A helical minibinder against bacterial ribonuclease P protein

The binder covers a surface of the bacterial ribonuclease P protein component made of one face of a helix, the neighbouring strands and an adjoining loop. Threonines and hydrophobic side chains occupy the middle of this surface, with arginines around them. All structures and binding effects described here are computed rather than measured, and they may be mistaken.

The target sequence is: MPRRARLGRGTELTACWEEGRKLRTPSLDLAWRANQAGHPRLGIVVPRFQQTAVARNRLRRRLREVLRRGPLHTLPPVDLVVRAKRTAYAASFAVLRAELTEATARIA

The starting binder, of 69 residues, is: MSDEEFKRYARKMARYLRQGGKYPEELKRLIREARAEGLDLVPALFQLMDMGISLKALKFLDRIAAEAQ

The binder's third and fourth helices lie against the target helix, while its first helix reaches the target loop bearing Arg48 and Gln50. Each mutant is made from, and compared with, the best design so far, called the template.

For the binder carrying Leu45→Ala/Met49→Ala/Leu55→Phe, predicted association is less favorable than for the starting template. In the template, Leu45 lies against target Gly10, Met49 against Thr14 and Trp17, and Leu55 against Thr14, Ala15 and Glu18. The mutant cannot be placed reliably. The alanines may remove useful packing and the phenylalanine may crowd the target helix, but their effects cannot be separated.

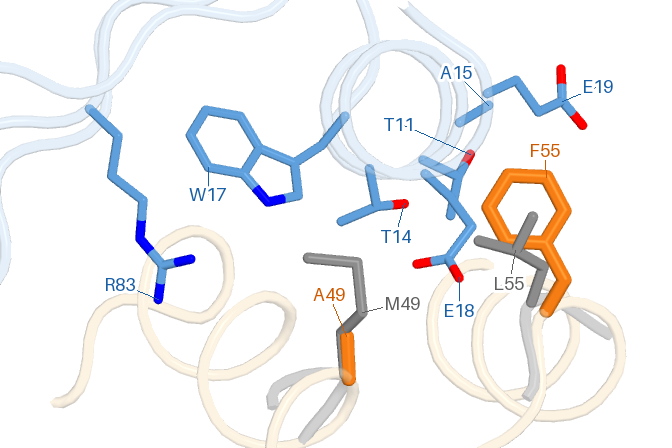
Leu55→Phe and Met49→Ala are laid onto the template's pose near target Thr14, Ala15, Trp17 and Glu18, with old side chains gray, new ones orange and target residues blue. Throughout, dashed lines are the polar contacts of just the one model drawn; the text goes by what most predictions agree on, which may be fewer bonds.

The Lys56→Glu mutant is probably indistinguishable from the template in predicted affinity, and it is not retained. Neither side chain at this fourth-helix position makes a lasting contact with the target, which may be why reversing the charge matters so little.

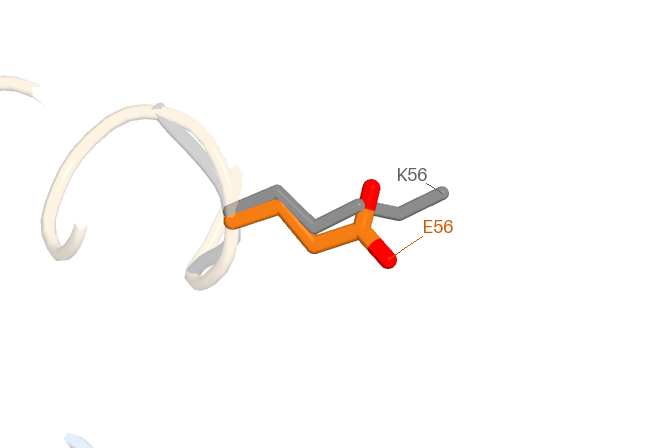
Lys56→Glu is shown with no target residue close enough to be drawn.

One would expect the Asp50→Thr mutant to bind more weakly than the template. Asp50, on the third helix, forms a salt bridge with Arg83 on a target strand, and with threonine the binding geometry becomes uncertain. A hydroxyl group can form hydrogen bonds but has no charge to offer arginine, so loss of the ion pair is a plausible cause.

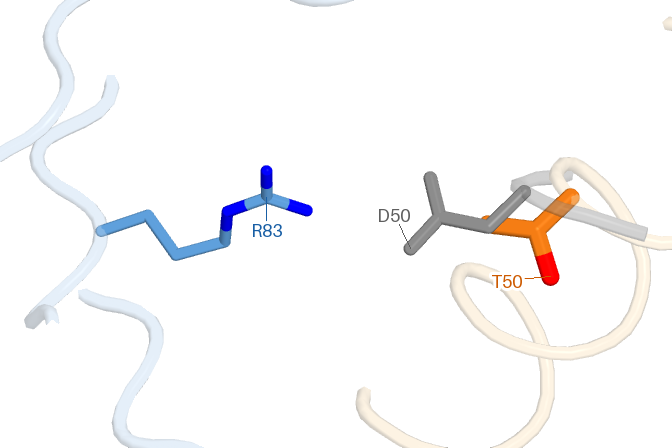
Asp50→Thr is shown beside target Arg83.

The combination Phe6→Pro/Pro43→Ile/Leu45→Pro is predicted to weaken affinity. In the template, Phe6 rests against target Arg48, Pro43 grazes Arg56 and Leu45 covers Gly10, whereas the mutant has no dependable placement. Proline lacks the amide hydrogen needed for helical hydrogen bonding, so the new prolines could distort the first and third helices as well as remove packing.

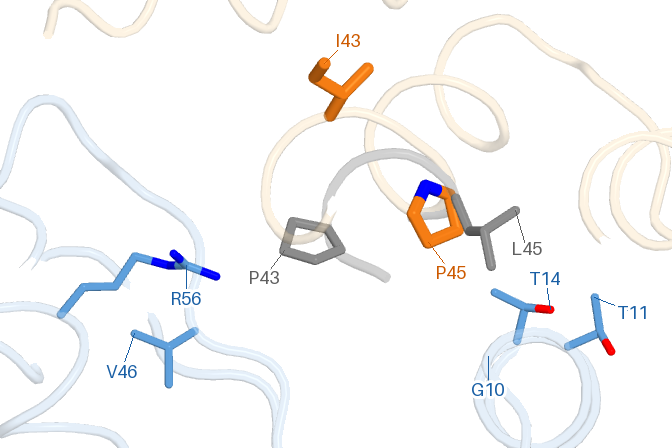
Leu45→Pro and Pro43→Ile are laid onto the template's pose near target Gly10, Thr11, Val46 and Arg56.

Modelled binding worsens with Asp40→Asn/Met49→Ala/Lys59→Leu. These edits neutralize a binder loop residue paired with target Arg56, shorten the side chain covering Thr14 and Trp17, and replace a fourth-helix lysine that touches Thr11. No well-defined complex results. Met49→Ala has now appeared in two unfavorable mutants, although neither isolates it.

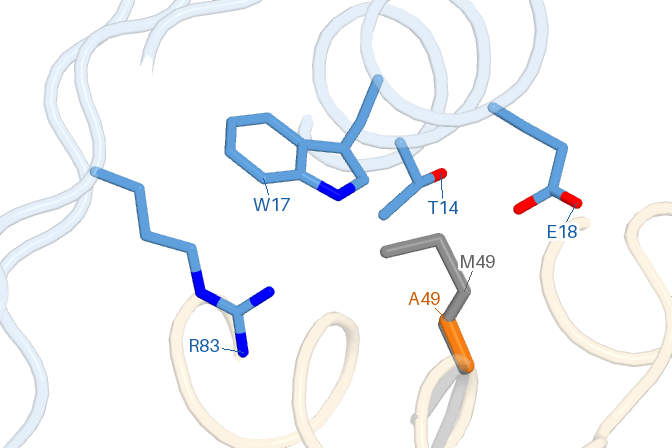
Met49→Ala is laid onto the template's pose near target Thr14, Trp17, Glu18 and Arg83.

For the binder carrying Phe6→Gln/Asp50→Glu/Lys59→Val, computed association is disfavored relative to the template. The original residues meet target Arg48, Arg83 and Thr11, respectively, and the new contacts cannot be assigned with confidence. Glutamate preserves the charge at position 50 but extends it by one methylene group. That geometry may fit poorly, or the cost may lie in the other edits.

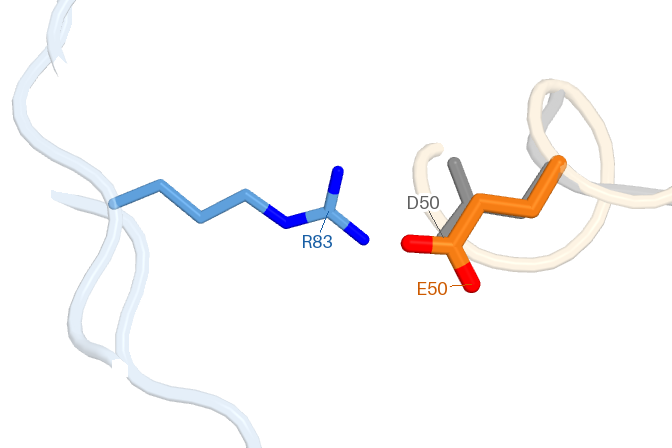
Asp50→Glu is laid onto the template's pose beside target Arg83.

One would expect the Pro43→Asn mutant to bind far more tightly than the template. Where proline, early in the third helix, only brushes target Arg56, asparagine forms a hydrogen bond to the backbone of target Val46. Elsewhere, binder Asp3 gains a salt bridge with Arg48, Leu45 gains contact with Thr11, and Asp40 exchanges Arg56 for Arg60 as its partner. A short amide tied to the target's main chain may seat the whole binder better. This mutant becomes the template.

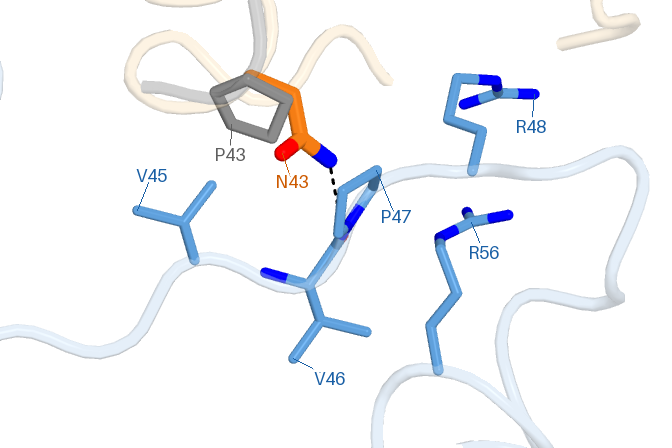
Pro43→Asn is shown with target Val45, Val46, Pro47, Arg48 and Arg56.

The Ser2→Gln edit probably gives looser binding than the new template, according to the prediction. Both side chains, in the binder's amino-terminal loop, make only glancing contact with target Arg48, so the contacts do not explain the difference.

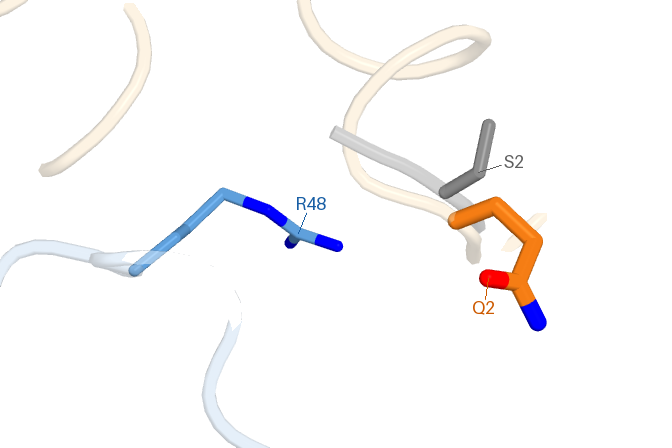
Ser2→Gln is shown beside target Arg48.

The Asp40→Tyr edit greatly weakens predicted affinity. The aspartate forms a salt bridge with target Arg60, whereas tyrosine finds no steady partner. A small acid appears better suited than a bulky neutral ring to this loop position near target Arg56 and Arg60.

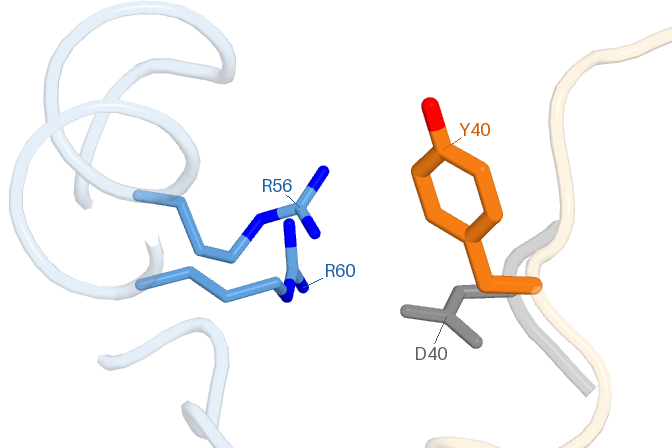
Asp40→Tyr is shown with target Arg56 and Arg60.

Computed binding worsens with Lys7→Glu/Asn43→Glu/Arg63→Lys. Binder positions 7 and 63 have no stable target contact before or after. Glu43 lies against target Arg48 and forms salt bridges with it and Arg56, and binder Asp3 gains packing against Arg48. However, the hydrogen bond to the Val46 backbone disappears, as does the bridge from binder Asp40 to Arg60. The new ion pairs seem not to repay these losses, although the other edits may contribute.

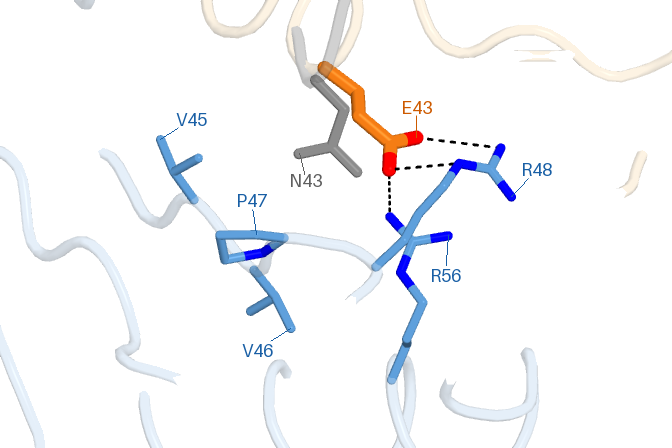
Asn43→Glu is shown with target Val46, Arg48, Arg56 and their neighbours.

For the binder carrying Lys7→Glu/Leu45→Met/Phe60→Tyr, predicted association is favored over the template. Met45 covers target Gly10 and Thr11 just as leucine does, while binder positions 7 and 60, on the first and fourth helices, still make no steady contact. Flexible methionine might fit more closely over the glycine, but the contacts do not account for the gain, and no single edit can be credited. All three join Asn43 in the template.

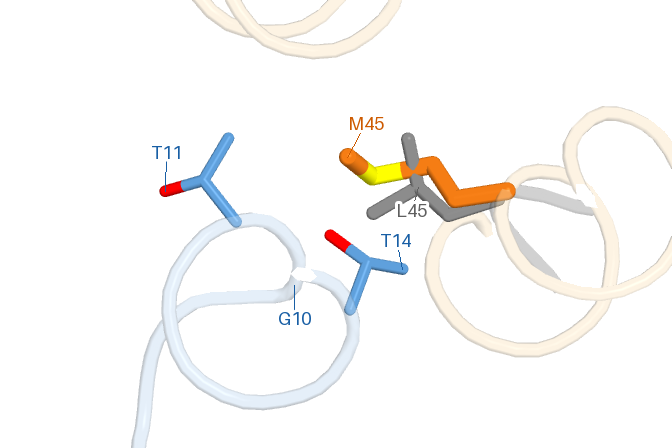
Leu45→Met is shown with target Gly10, Thr11 and Thr14.

With Asp50→Trp, modelled binding is probably far looser than that of the updated template. The acid that pairs with target Arg83 is gone, and the binder has no reliable orientation. An indole ring can stack against arginine in principle, but this result, like that for threonine, suggests that the site prefers a compact, negatively charged partner.

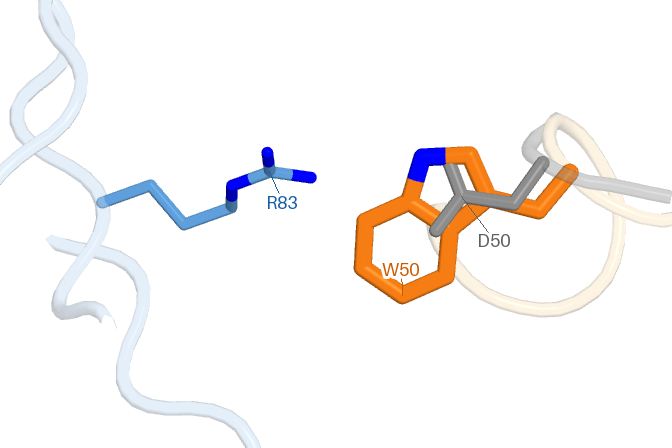
Asp50→Trp is shown beside target Arg83.

One would expect the Asp3→Gln/Phe6→Tyr/Met45→Asn mutant to bind far more weakly than the template. Binder Asp3 pairs with target Arg48, touches Gln50 and forms a hydrogen bond to the Gln50 backbone. Phe6 also leans on Arg48, and Met45 covers Gly10 and Thr11. The mutant's own contacts are uncertain. Removing a charge at the target loop while placing a polar group against the target helix may undermine both regions at once.

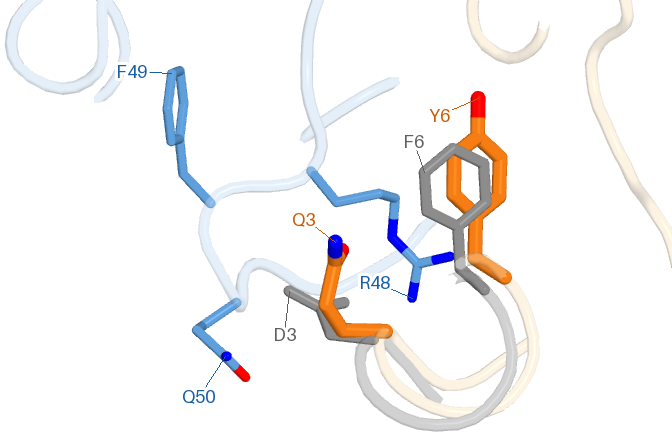
Asp3→Gln and Phe6→Tyr are shown with target Arg48, Phe49 and Gln50.

The Asp3→Asn edit lowers computed affinity. Asparagine still touches target Gln50 but loses the hydrogen bond to its backbone, and the salt bridge with Arg48 becomes a hydrogen bond. Binder Asp40 gains a bridge to Arg56, apparently without making up the loss. Because aspartate and asparagine are nearly the same size, the comparison points to the value of the carboxylate itself.

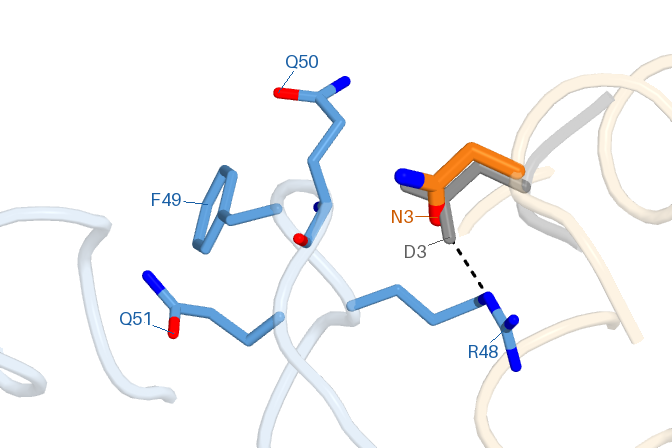
Asp3→Asn is shown with target Arg48, Phe49, Gln50 and Gln51.

Predicted binding worsens sharply with Asp62→Leu. From the fourth helix, Asp62 forms a salt bridge with target Arg9 and rests against Thr11, and without it no convincing arrangement emerges. Leucine could supply packing but cannot complement arginine's charge, which suggests that the ion pair is the important part of this contact.

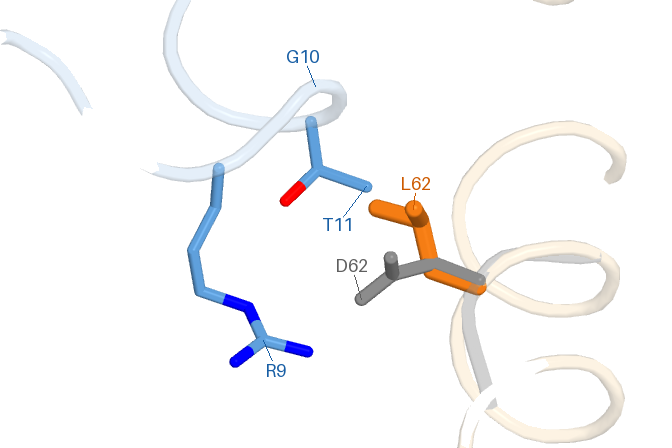
Asp62→Leu is laid onto the template's pose near target Arg9, Gly10 and Thr11.

For the binder carrying Met1→Glu/Asn43→Leu/Phe46→Ile, modelled association is strongly disfavored. In the template, the Met1 backbone forms a hydrogen bond to target Arg48, Asn43 bonds to the Val46 backbone, and Phe46 sits among target Leu13, Thr14, Trp17, Val45 and Arg83. The mutant's position is unresolved. Leucine cannot reproduce the side-chain hydrogen bonding of asparagine, and isoleucine may fill the hydrophobic patch less well than a ring, but the share of each edit is unknown.

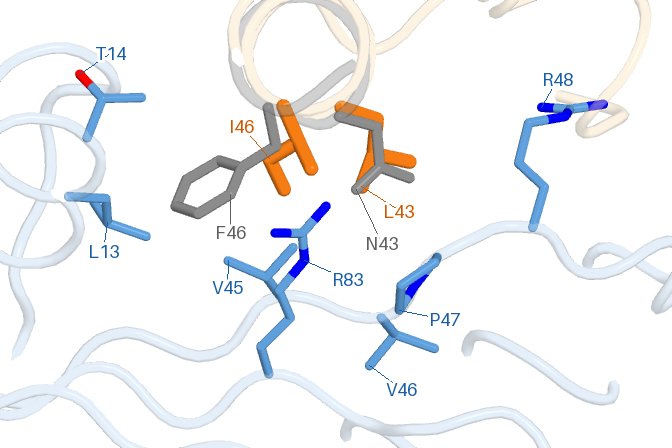
Phe46→Ile and Asn43→Leu are laid onto the template's pose near target Leu13, Thr14, Val45, Val46 and Arg83.

The Asp3→Tyr/Phe46→Gly/Asp50→Thr mutant is predicted to be a much looser binder than the template. It lacks the acids that meet target Arg48 and Arg83 as well as the ring at the hydrophobic centre, and it yields no trustworthy complex. Glycine may also destabilize the third helix. Since Asp50→Thr is unfavorable alone in an earlier template, the loss cannot simply be assigned to the missing ring.

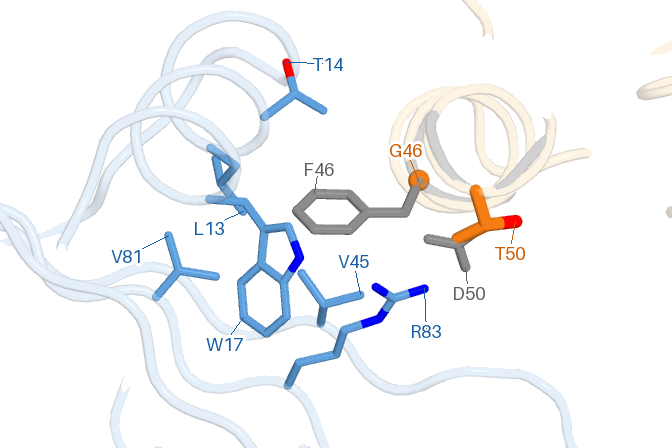
Phe46→Gly and Asp50→Thr are laid onto the template's pose near target Leu13, Trp17, Val45, Val81 and Arg83.

The best design overall carries Lys7→Glu/Pro43→Asn/Leu45→Met/Phe60→Tyr. It is predicted to bind far better than the starting design, and its interface is modelled with confidence.

Its sequence is: MSDEEFERYARKMARYLRQGGKYPEELKRLIREARAEGLDLVNAMFQLMDMGISLKALKYLDRIAAEAQ

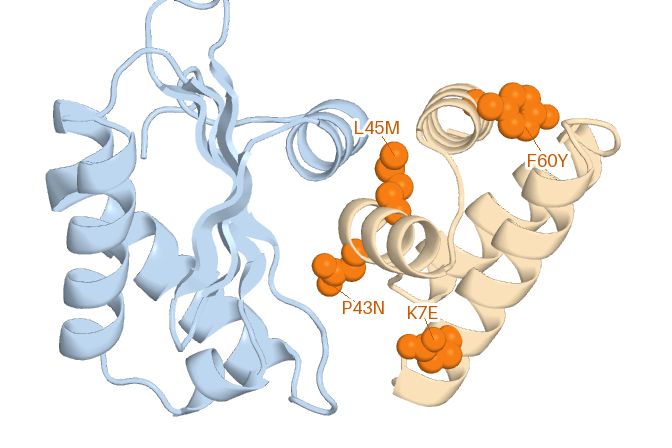
The whole final complex is shown with the target pale blue, the binder pale orange and the side chains that differ from the start as orange spheres.

The predictions favor a binder with a hydrophobic centre bordered by well-placed acids. At the centre, binder Phe46 meets the patch around target Leu13, Trp17 and Val45, while Met45, Met49, Leu55 and Leu58 cover the target helix. Sizeable nonpolar side chains appear appropriate here, although the evidence comes from combined edits and Leu58 is untested. At binder position 43, the preferred residue is asparagine, whose short neutral amide reaches the backbone of target Val46.

At the border, the predictions favor aspartate at binder positions 3, 50 and 62, opposite target Arg48, Arg83 and Arg9, and single edits support each choice. Binder Phe6 adds packing against Arg48. Aspartate is also preferred to tyrosine at position 40, although its arginine partner varies and it has no steady contact in the final model. The predictions argue against neutralizing these acids or replacing them with bulky residues and, less directly, against trimming the hydrophobic face, placing proline within the contacting helices, or trading the backbone hydrogen bond at position 43 for extra salt bridges.